Scientist: How does an antibody grip a patch made largely of nonpolar side chains and exposed backbone? That is the problem posed by the active-site region of this archaeal thioredoxin.

The target sequence is: MADVNDDNFKEEVTEKSEEMPVLVDFWAPWCPPCLMLAPVLEEAVEEFKNKLLLIKANTNECRITSNEYKVSAIPNVKLFKNGKVISEFLGFKTKEQIIKWLKEKL

The starting antibody Fv is: VH: EVQLVESGGGLVQPGGSLRLSCAASGFTADYSLDHWVRQAPGKGLEWVASILPDFSPTSYADSVKGRFTISADTSKNTAYLQMNSLRAEDTAVYYCARLERDTLGMSFDGPGVRLEYWGQGTLVTVSS VL: DIQMTQSPSSLSASVGDRVTITCRASQSTDVPVAWYQQKPGKAPKLLIYSYSKLYSGVPSRFSGSRSGTDFTLTISSLQPEDFATYYCQQYANGLLTFGQGTKVEIK

Colleague: Such a surface offers close packing and backbone hydrogen bonds. All the structures and outcomes here are computed predictions, untested by experiment. Numbering runs sequentially along each chain, not by an antibody scheme.

Scientist: The first trial pairs heavy-chain F55Y and T103N. F55 rests on target F92, while T103 only grazes target L90. What happens?

Colleague: It scores about level with the start, which remains the working design. Y55 touches target M36 and F92, and N103 has no lasting contact. Neighboring residues lose some packing, so gains and losses may cancel.

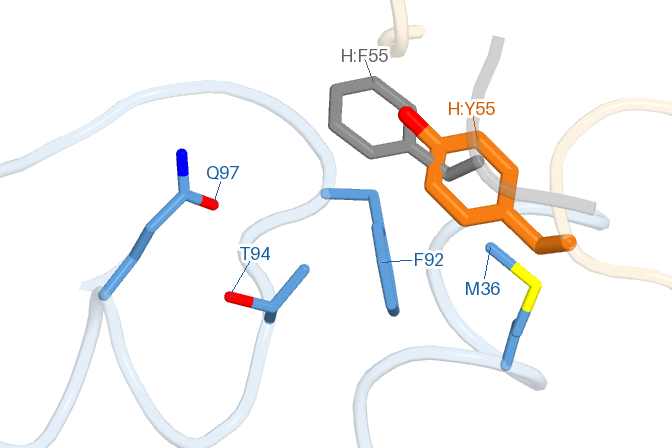
Heavy-chain F55Y beside target M36 and F92, with the old side chain gray, the new one orange and target residues blue. Only one of the repeated predictions is pictured each time, with dashes for its possible hydrogen bonds; the discussion ignores those that don't recur across predictions.

Scientist: What about heavy-chain L33I? The leucine lies against target P32.

Colleague: The calculation has no real preference, so leucine stays. Isoleucine meets the same proline and seems to do the same job.

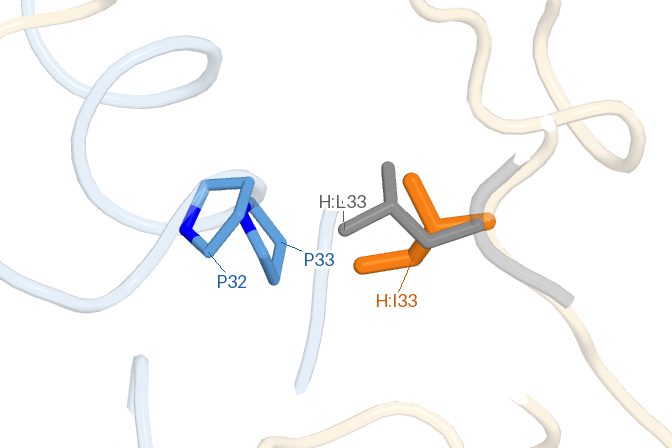
Heavy-chain L33I near target P32 and P33.

Scientist: Next come heavy-chain F108K and light-chain Y91R. F108 nestles among target W30, T59, V71, S72 and I74, with a backbone hydrogen bond to S72. Y91 covers target W30, P32 and L35.

Colleague: This is expected to be a far weaker binder and is dropped. No reliable binding arrangement emerges. Burying charges against mostly nonpolar surfaces is probably costly, though either swap could be responsible.

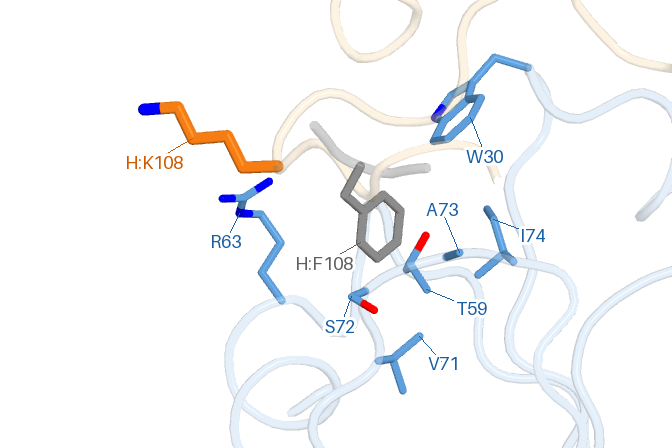
Heavy-chain F108K, overlaid on the earlier design's pose, among target W30, T59, V71 and I74.

Scientist: And heavy-chain V113Y with light-chain P32I? The valine touches target P32, and the light-chain proline sits against target W30.

Colleague: The pair scores far below the working design, and the antibody cannot be placed with confidence. Tyrosine may crowd the interface, or losing proline may loosen its loop.

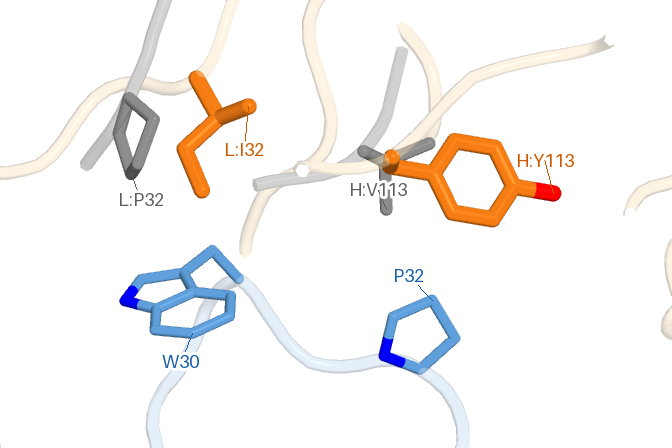
Heavy-chain V113Y and light-chain P32I beside target W30 and P32.

Scientist: What does heavy-chain F108H do alone, in that pocket between target W30 and I74?

Colleague: It is heavily disfavored by the calculation. Histidine keeps the same neighbors and the backbone bond, so those contacts don't explain the drop. Its polar ring may give up water without finding suitable partners.

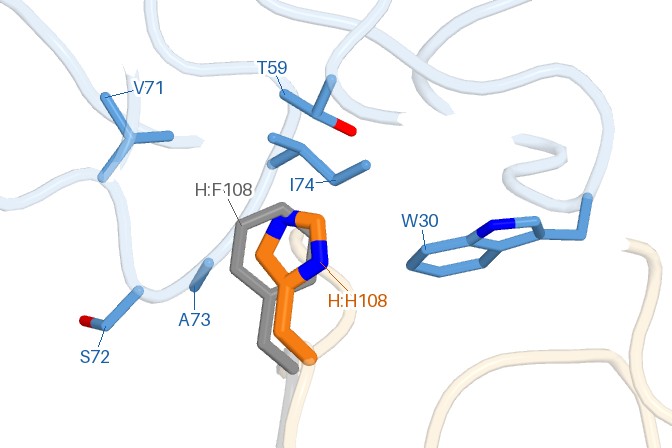
Heavy-chain F108H among target W30, T59, V71, S72 and I74.

Scientist: Now take heavy-chain P57A and G105W. P57 contacts target M36 and F92, while G105 brushes target I74, P75 and G91.

Colleague: This is expected to be a stronger binder, and both swaps enter the working design. A57 keeps only M36, while W105 spreads over target A73, L90 and G91. Heavy-chain L104 gains packing and a backbone hydrogen bond with target F92, although heavy-chain F108 loses its bond to target S72. The indole plausibly covers unused surface, but this trial cannot divide the credit.

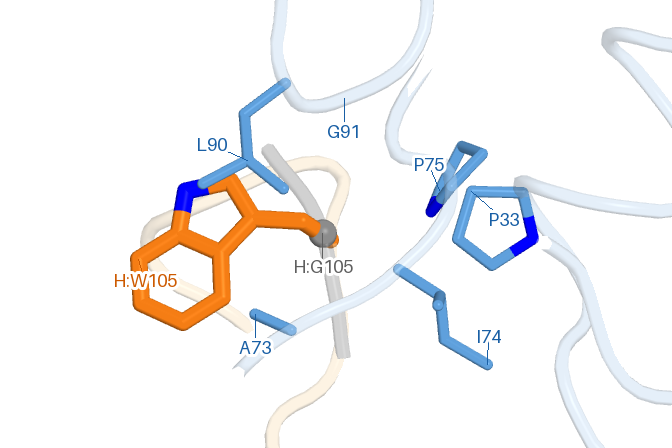
Heavy-chain G105W beside target A73, L90 and G91.

Scientist: How about heavy-chain F108N with light-chain Y91F? Both original rings touch target W30, F108 from the pocket and Y91 from beside target P32 and L35.

Colleague: That scores far below the working design, with no dependable pose. I suspect the small, polar asparagine, given the histidine result, but losing the tyrosine hydroxyl could also matter.

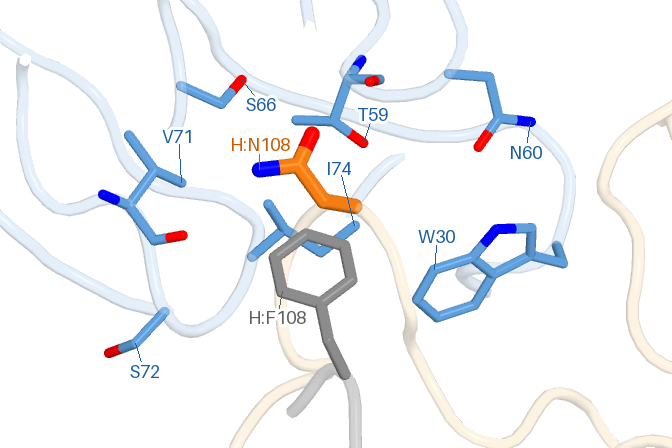
Heavy-chain F108N, superimposed on the earlier design's pose, near target W30, T59, V71 and I74.

Scientist: And heavy-chain F108L, replacing that same pocket phenylalanine?

Colleague: It is favored by the calculation and carried forward. Leucine touches the same target residues and restores the backbone bond to S72, while light-chain A92 gains contact with target P29. Considering lysine, histidine and asparagine too, the pocket appears to prefer a nonpolar side chain without needing a ring.

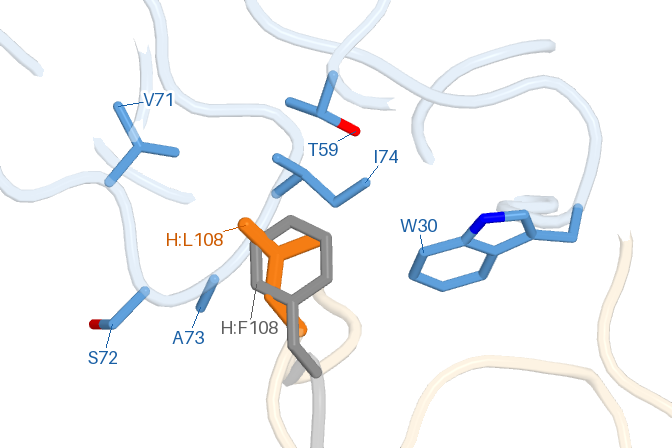
Heavy-chain F108L among target W30, T59, V71, S72 and I74.

Scientist: Light-chain V31 has no persistent target contact. What does V31A do?

Colleague: The variant is expected to be a weaker binder, so valine stays. A31 reaches target W30, but heavy-chain P111 loses that contact. Light-chain D30 also loses its hydrogen bond to target N60, and light-chain A92 leaves target P29. Valine may support the loop's shape.

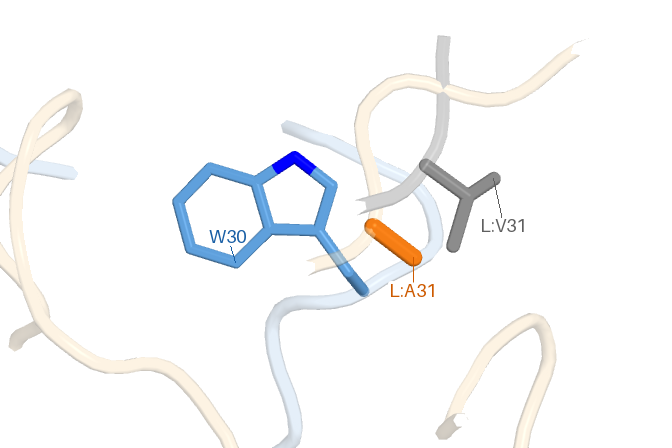
Light-chain V31A near target W30.

Scientist: Consider heavy-chain L52Y and L99Y. L52 currently touches target M36, and L99 makes no stable contact.

Colleague: Together they score above the working design, and both are kept. Y52 spans target P32, P33 and M36, while Y99 still has no regular target partner. A ring against prolines is a plausible gain, though Y99 could help indirectly.

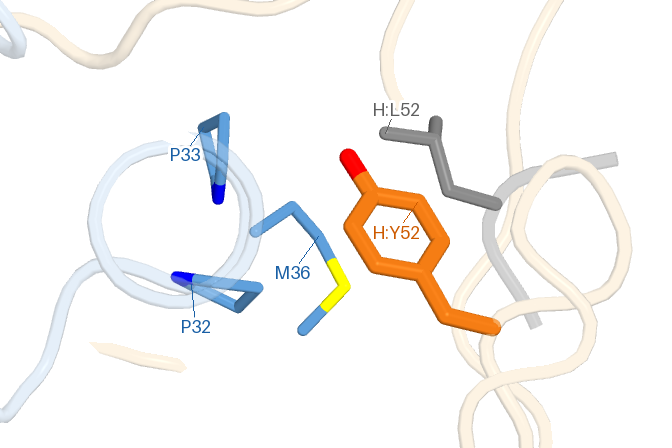
Heavy-chain L52Y beside target P32, P33 and M36.

Scientist: What follows from heavy-chain L33F with W105G? L33 now only skims target P32, while W105 covers target A73, L90 and G91.

Colleague: The combination is disfavored by the calculation and set aside. F33 settles against P32, but glycine hardly reaches the target, and heavy-chain L104 loses its backbone bond to target F92. Losing the indole probably outweighs any gain.

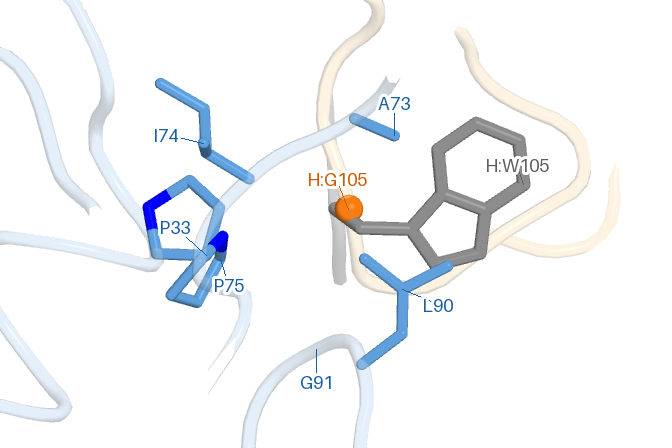
Heavy-chain W105G near target A73, I74, P75, L90 and G91.

Scientist: Then heavy-chain Y52I with light-chain Y91H? Y52 lies across target P32, P33 and M36, and Y91 against target W30 and P32.

Colleague: That is expected to be a much weaker binder, so both tyrosines stay. Each replacement holds only target P32. The smaller side chains probably leave too much uncovered, though their shares are unknown.

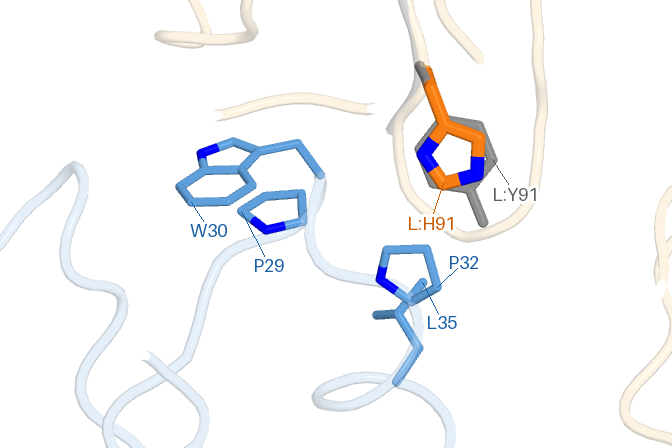
Light-chain Y91H beside target P29, W30, P32 and L35.

Scientist: Suppose light-chain Y91H comes instead with heavy-chain P111N. Like Y91, that proline leans on target W30.

Colleague: This scores below the working design and is not kept. N111 still meets W30, but H91 only grazes target W30 and P32. That again suggests the tyrosine's packing matters, without isolating it.

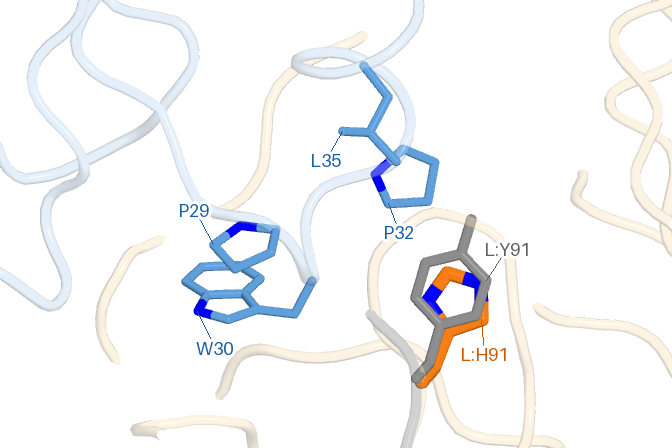
Light-chain Y91H with target W30 and P32 nearby.

Scientist: What about heavy-chain W105G alone, taking the indole off target A73, L90 and G91?

Colleague: It is disfavored by the calculation, so tryptophan stays. Glycine just brushes target I74 and L90. Heavy-chain L104 loses its packing and backbone bond with target F92, and heavy-chain Y52 leaves target M36. New contacts with the target's prolines apparently don't compensate. This isolates a benefit of W105, probably both covering surface and positioning its neighbor.

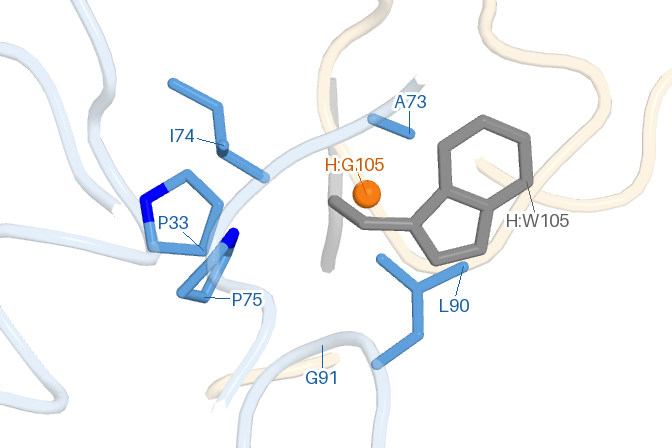
Heavy-chain W105G beside target A73, I74, L90 and G91.

Scientist: And heavy-chain F55W with M106Y? F55 touches target M36 and F92. M106 lies on target W30, C31 and P33, with a backbone hydrogen bond to target I74.

Colleague: The pair scores below the working design. Both positions keep their contacts, Y106 adds target P32, and light-chain Y91 regains target L35, so the contacts don't explain it. The bulkier rings may introduce strain.

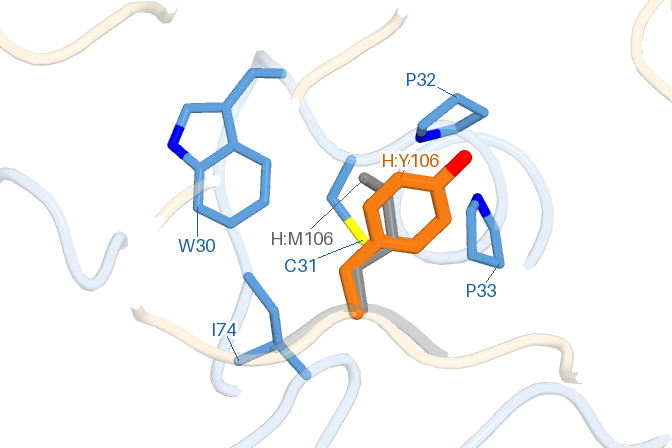
Heavy-chain M106Y among target W30, C31, P32, P33 and I74.

Scientist: Which design comes out best overall?

Colleague: The one carrying heavy-chain L52Y, P57A, L99Y, G105W and F108L. It scores far above the start, with a confidently predicted interface.

Its sequence is: VH: EVQLVESGGGLVQPGGSLRLSCAASGFTADYSLDHWVRQAPGKGLEWVASIYPDFSATSYADSVKGRFTISADTSKNTAYLQMNSLRAEDTAVYYCARYERDTLWMSLDGPGVRLEYWGQGTLVTVSS VL: DIQMTQSPSSLSASVGDRVTITCRASQSTDVPVAWYQQKPGKAPKLLIYSYSKLYSGVPSRFSGSRSGTDFTLTISSLQPEDFATYYCQQYANGLLTFGQGTKVEIK

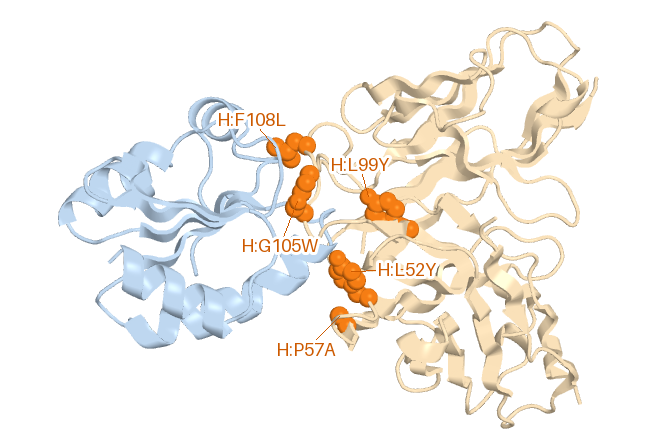
The whole final complex, with the target pale blue, the binder pale orange and side chains that differ from the start as orange spheres.

Scientist: So what does this target want from a binder?

Colleague: The predictions favor a nonpolar heavy-chain CDR3 whose L104, M106 and L108 form backbone hydrogen bonds with target F92, I74 and S72, respectively. In that loop, leucine does best of the residues tried at 108, and tryptophan beats glycine at 105. Paired swaps also suggest keeping tyrosine at heavy-chain 52, over the target's prolines and M36, and at light-chain 91, against target W30 and P32. Compact heavy-chain P111 and V113 and light-chain P32 surround that same spot.

The predictions argue against polar or charged residues at heavy-chain 108, trimming light-chain V31, and enlarging heavy-chain 55 and 106 together. Added contacts seem to help only when shape and polarity suit the surface.